# Shaping a nanobody against an IrrE N-terminal-like domain

Target, an IrrE N-terminal-like domain-containing protein from Bacilli: MLPNNVKVGGVNYTVEEVPHLIADQELWGQILMRDAKIQIDSSLGVDRKRQTLIHELTHAIFLEAGYKDQDEDMINRVSIVLHQVLQDNPSLFHSAVHIAEKFTMKKLKKRERMKL

Starting nanobody: QVQLVESGGGLVQAGGSLRLSCAASGRTIDIFPMGWYRQAPGKQRELVAAIGLSGRTHYGDFVKGRFTISRGNAKNTVYLQMNSLSVEDTAVYYCAARYPFSPKGPWYDEKEMNYWGQGTQVTVSS

Predicted starting complex, target first:
Amino acid sequence: MLPNNVKVGGVNYTVEEVPHLIADQELWGQILMRDAKIQIDSSLGVDRKRQTLIHELTHAIFLEAGYKDQDEDMINRVSIVLHQVLQDNPSLFHSAVHIAEKFTMKKLKKRERMKL
Amino acid sequence: QVQLVESGGGLVQAGGSLRLSCAASGRTIDIFPMGWYRQAPGKQRELVAAIGLSGRTHYGDFVKGRFTISRGNAKNTVYLQMNSLSVEDTAVYYCAARYPFSPKGPWYDEKEMNYWGQGTQVTVSS
């Protein structure tokens, strides 16, 4: 399931699934920058919807960083790798408490080995 | 990334027919809107035909029903059937593909295309 909103650089982008984006415009997704809105075709499979969201968020990231003219091939390449980074590194989305707990457990295991 | 290779061009007499092929490698073509564009000497490149993800087609005004674009997903190939050819159809024909995201214009617009083939020459003699 996709989030309803994503904040990028302090701007809240709404995310909506629309039923006929492919049929009407031959797109999986689009970003309406003036409206801070991302639209994704509702007929896509879950993984394809996630890929599409990351693609459009990459556009939003570059816009909020000050890059108004964006090359679509560059955005596609960056967004593919970004999607992979997020999938391969799920701890990036975990709270500081979770990270601290993992670090504490490593310290405890190291101390137990040294008591031997 | 995707590589596009055109074939099927050549010399043909006016009134004749040709079938152009655009073979794709690297990725399946079912995820790309695709099109054919042409450029005659001294002229700007122009849309001939495009085919979308839904199978919807769009043709340049000069086509007037003479050409048909189609997609052969099993062979990862897009075709352009060209009938009733005239001397004005003499040009280099290019295949192109685009990502299905965030357009700045119509989905079939030349400026939206991300990958281009090297082109195949079509020469129509009188």

Numbering is sequential along each chain and follows no antibody scheme; residues belong to the binder unless marked as the target's. All structures and outcomes were computed, with nothing measured in a laboratory.

The site centred on the target's E26–L27–W28 loop and nearby helices. CDR2 approached target I22 to E26, CDR1 met target W28, and CDR3 reached across the loop to target T52, H55, E72, D73 and N76.

## 1. S54G/F101M

S54 hydrogen-bonded to target E26, and F101 rested against target W28, T52 and H55. The prediction for S54G/F101M was greatly reduced binding. No reliable pose emerged; losing the hydroxyl, the ring or both may have been responsible.

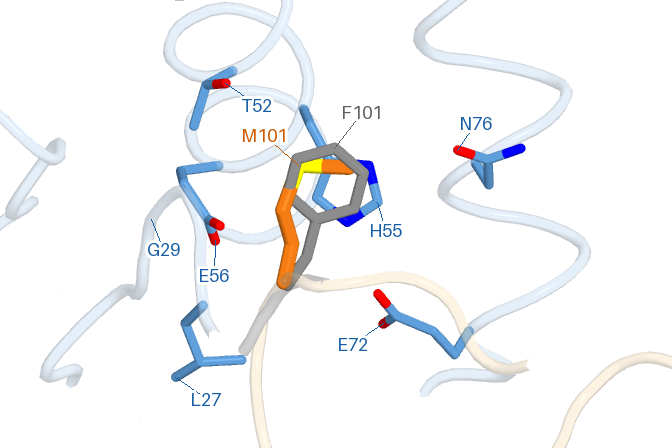
F101M is shown near target T52, H55 and E56, with the old side chain gray, the new one orange and target residues blue. Dashes in these pictures mark polar contacts in a single prediction; the text follows the consensus of the predictions, so the two can differ.

## 2. P100F/F101L

P100 lay against target L27 and W28, sharing a backbone hydrogen bond with the latter, which F101 also touched. When P100F/F101L was introduced, predicted binding declined steeply. The binder could not be placed with confidence, and neither substitution could be blamed individually.

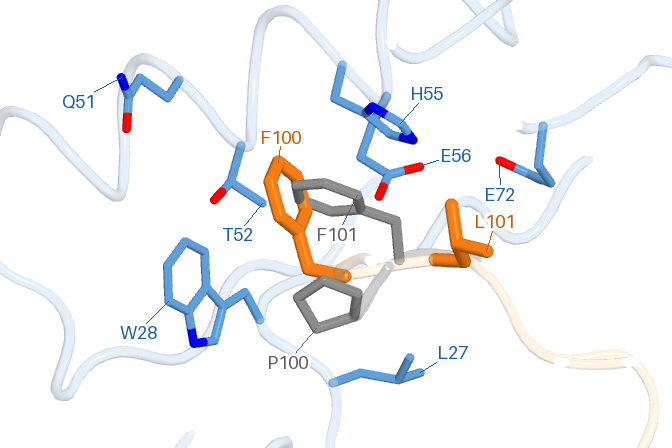
P100F/F101L is shown with target L27, W28, T52 and H55.

## 3. P100R

P100R changed only the proline beside target L27 and W28. Modelled with the target, this variant seemed a far weaker binder. Its pose was uncertain, but proline's rigid ring may have held CDR3 in shape for the backbone bond.

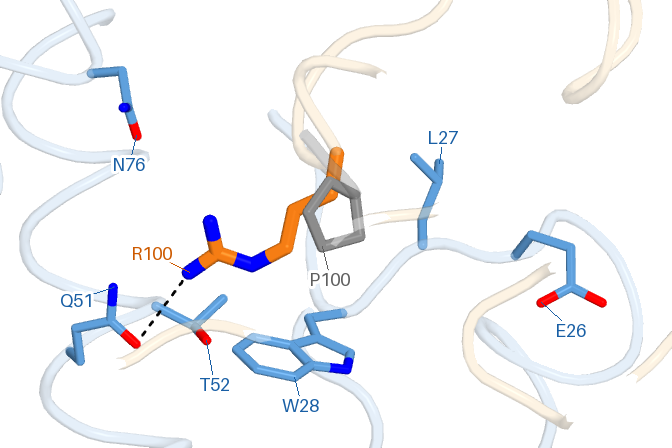
P100R is shown with target E26, L27 and W28.

## 4. F101R

F101R put a charged side chain where the ring met target W28, T52 and H55. The variant was predicted to bind less tightly than the running best. No dependable pose resulted; this patch probably suited a flat, nonpolar group better.

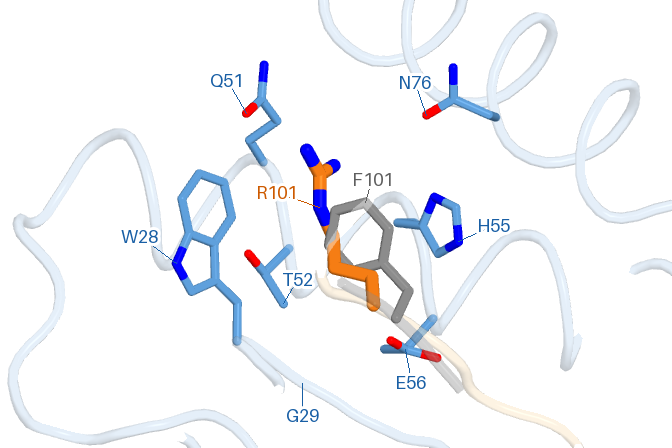
F101R is shown among target W28, T52, H55 and E56.

## 5. R56Y

R56 formed a salt bridge with target E26 and hydrogen bonds to the target backbone at A23 and D24. For R56Y, the computed result was reduced binding. The new contacts were unresolved, though tyrosine's lack of positive charge offered a plausible reason.

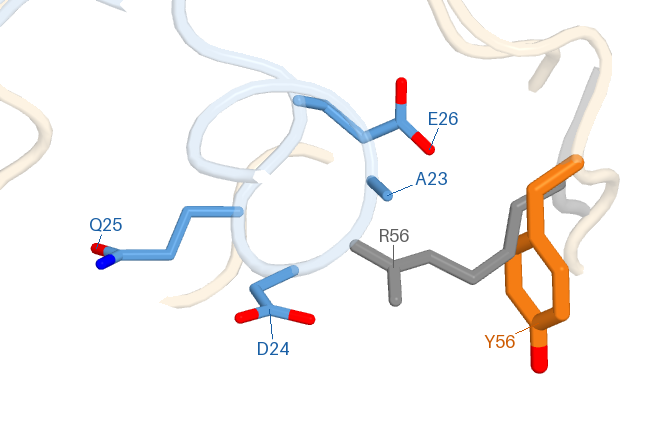
R56Y is shown beside target A23, D24, Q25 and E26.

## 6. L53I/Y99L

L53 touched target I22 and made a backbone hydrogen bond to target E26. Y99 lay against target E72, D73 and N76, hydrogen-bonding to the last two. With L53I/Y99L introduced, predicted binding improved, and this variant replaced the starting design as the running best.

I53 kept the old contacts and added packing against target E26 and W28. L99 still touched target E72 and N76, without hydrogen bonds, while D30 gained a salt bridge to target R48. A better fit may have outweighed the lost bonds, but neither substitution was tested alone.

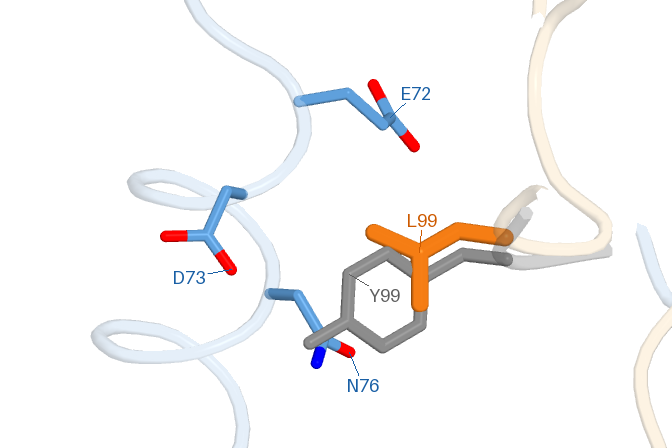
Y99L is shown with target E72, D73 and N76.

## 7. Y115R

Y115 leaned on target D73 and hydrogen-bonded to it. The modelled Y115R variant appeared to be a weaker binder. The arginine lost those contacts and sat near target R77, suggesting charge repulsion that a new contact between F32 and target W28 could not offset.

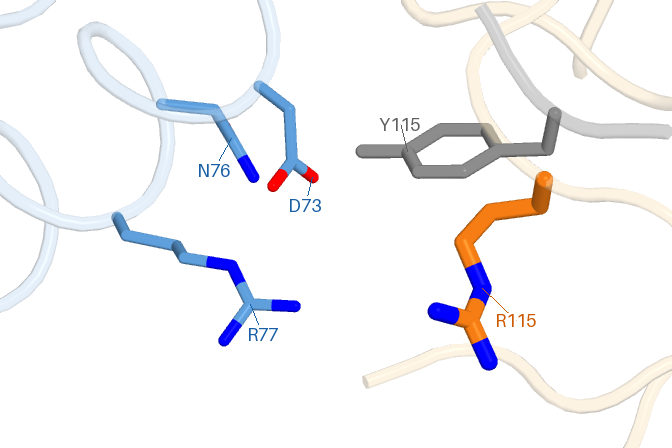
Y115R is shown with target D73, N76 and R77.

## 8. I29V

I29, in CDR1, had no consistent contact with the target. The I29V variant was predicted to bind more tightly than the running best and was carried forward. Valine made no consistent contact here either, leaving the gain unexplained.

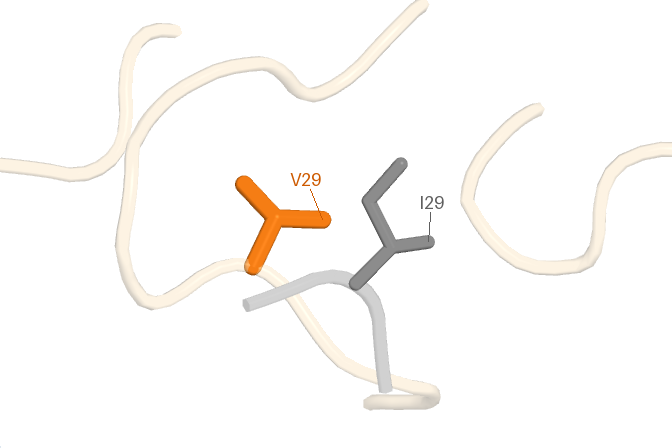
I29V is shown with no target residue close enough to draw.

## 9. R98M

R98, in CDR3, only grazed target L27. The prediction for R98M was reduced binding. Methionine grazed the same residue, while F32 gained contact with target W28 and N114 with target E72. These contacts did not account for the decline.

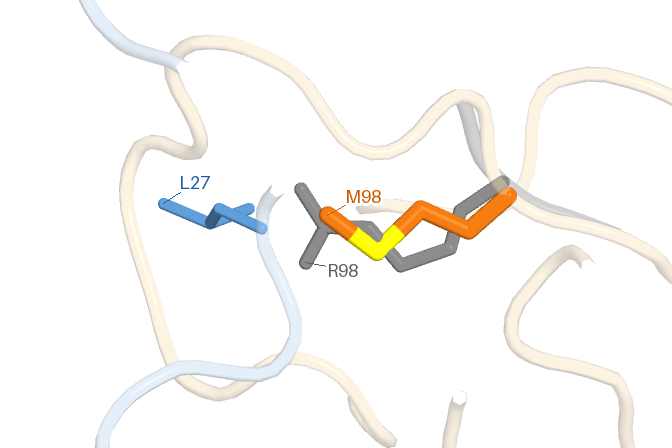
R98M is shown beside target L27.

## 10. I53H

I53 nestled against target I22 and E26. When I53H entered the running best, computed binding declined. Histidine kept the backbone bond and the contact with target I22, and it touched and hydrogen-bonded to target W28, but lost the packing against target E26. An aliphatic shape apparently served better than an added polar bond.

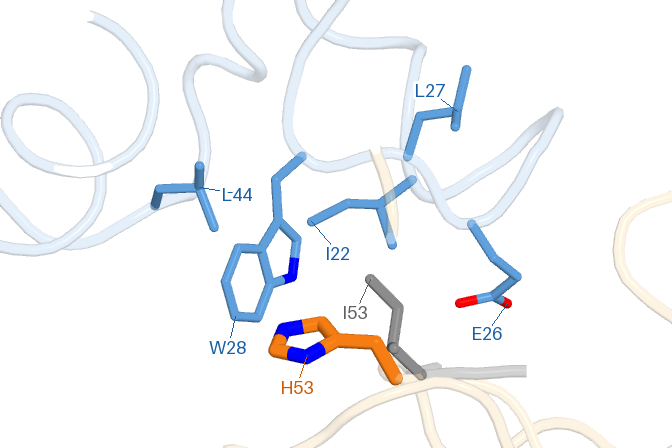
I53H is shown with target I22, E26 and W28.

## 11. P103V

P103, in CDR3, rested on target L27. In the modelled complex, P103V seemed a stronger binder, and it became the running best. Valine reached both target Q25 and L27, and R98 gained hydrogen bonds to the target backbone at Q25 and E26, although S102 lost its bond to target E56. Removing proline's constraint may have let the loop settle differently.

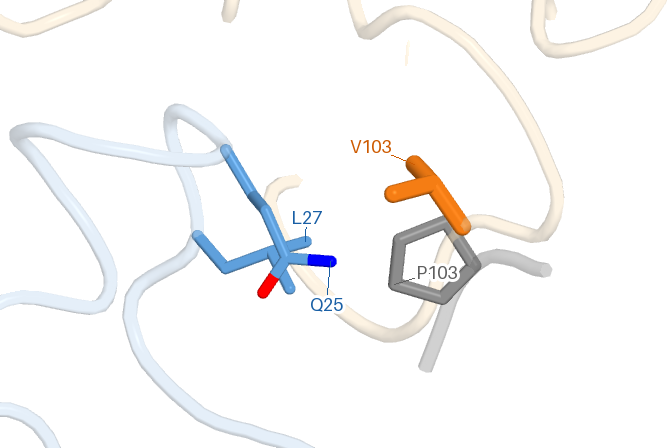
P103V is shown with target Q25 and L27.

## 12. I31L

In the running best, I31 of CDR1 lightly brushed target W28 and R48. The I31L variant was expected to bind less tightly. Leucine brushed only target W28; I53 gained contact with target L27, while W107 lost target Q25. Moving the side chain's branch point may have disturbed neighbouring loops.

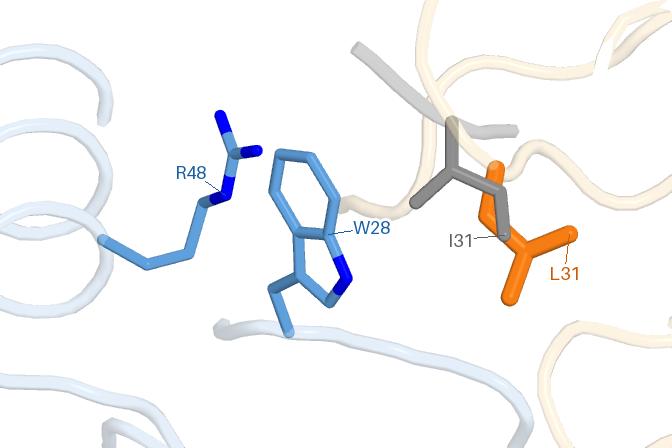
I31L is shown near target W28 and R48.

## 13. D30E/R98L

D30 paired with target R48, while R98 touched target E26 and bonded to the target backbone at Q25 and E26. For D30E/R98L, predicted binding fell sharply. E30 kept the salt bridge and added packing against target W28 and R48, whereas L98 made no lasting contact. Losing arginine's bonds seemed the likelier cause, consistent with R98M's decline, though D30E was never isolated.

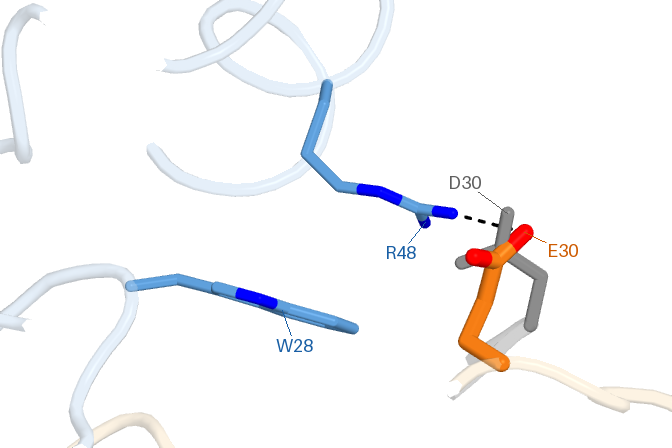
D30E is shown with target W28 and R48.

## 14. P33V

P33, in CDR1, made only glancing contact with target E26. With P33V introduced, predicted binding held about steady, and the running best kept its proline. Valine's contact was equally marginal, which probably explained the small effect.

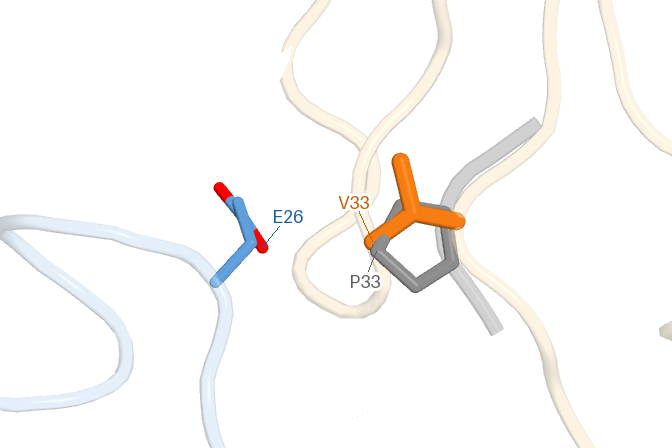
P33V is shown beside target E26.

## 15. N114T/Y115V

N114 scarcely reached target E72, while Y115 held target D73 through packing and a hydrogen bond. The modelled N114T/Y115V variant appeared a much weaker binder. T114 settled against target E72, but V115 lost steady contact. Elsewhere, S102 regained its bond to target E56, while R98 and W107 lost interactions with target Q25, and L99 with target E72. Removing tyrosine plausibly contributed, as in Y115R, but threonine's share remained unknown.

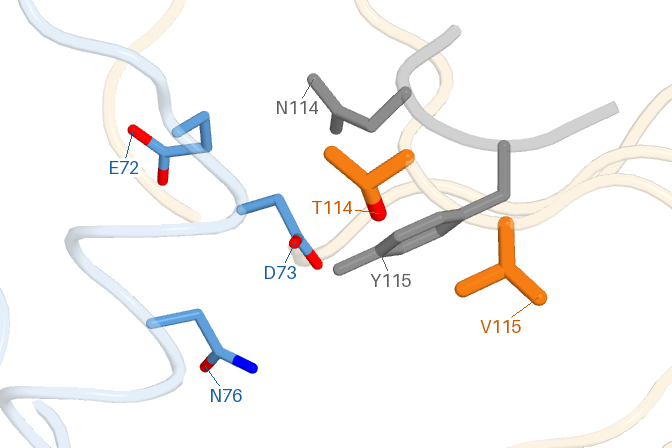
N114T/Y115V is shown with target E72, D73 and N76.

## The overall best design

The best design carried I29V/L53I/Y99L/P103V and was predicted to bind far better than the start, with a confidently modelled interface.

Final sequence: QVQLVESGGGLVQAGGSLRLSCAASGRTVDIFPMGWYRQAPGKQRELVAAIGISGRTHYGDFVKGRFTISRGNAKNTVYLQMNSLSVEDTAVYYCAARLPFSVKGPWYDEKEMNYWGQGTQVTVSS

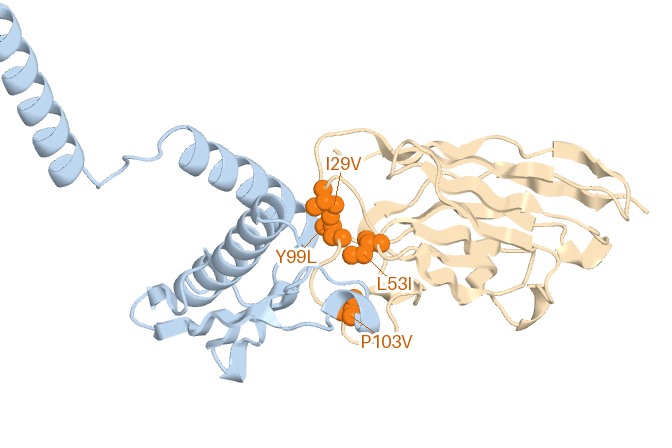
The final complex is shown with the target pale blue, the binder pale orange and the side chains of I29V/L53I/Y99L/P103V as orange spheres.

## What this target wants from a binder

The predictions favored nonpolar packing around the target's central loop: a rigid P100 and an aromatic F101 against target W28, an aliphatic residue at 53 against target I22, and V103 and W107 beside target Q25. Valine was preferred at 29 and touched target W28 in the final model. Leucine served at 99, although it was tested only together with L53I.

Around this core, the favored designs matched polar groups: S54 and R56 with target E26, R98 with the adjacent target backbone, D30 with target R48, and Y115 with target D73.

The predictions argued against arginine at 100, 101 or 115, histidine at 53, leucine at 31, and removing the arginines at 56 or 98. Added contacts alone were a poor guide, since several variants gained some and still declined in predicted binding.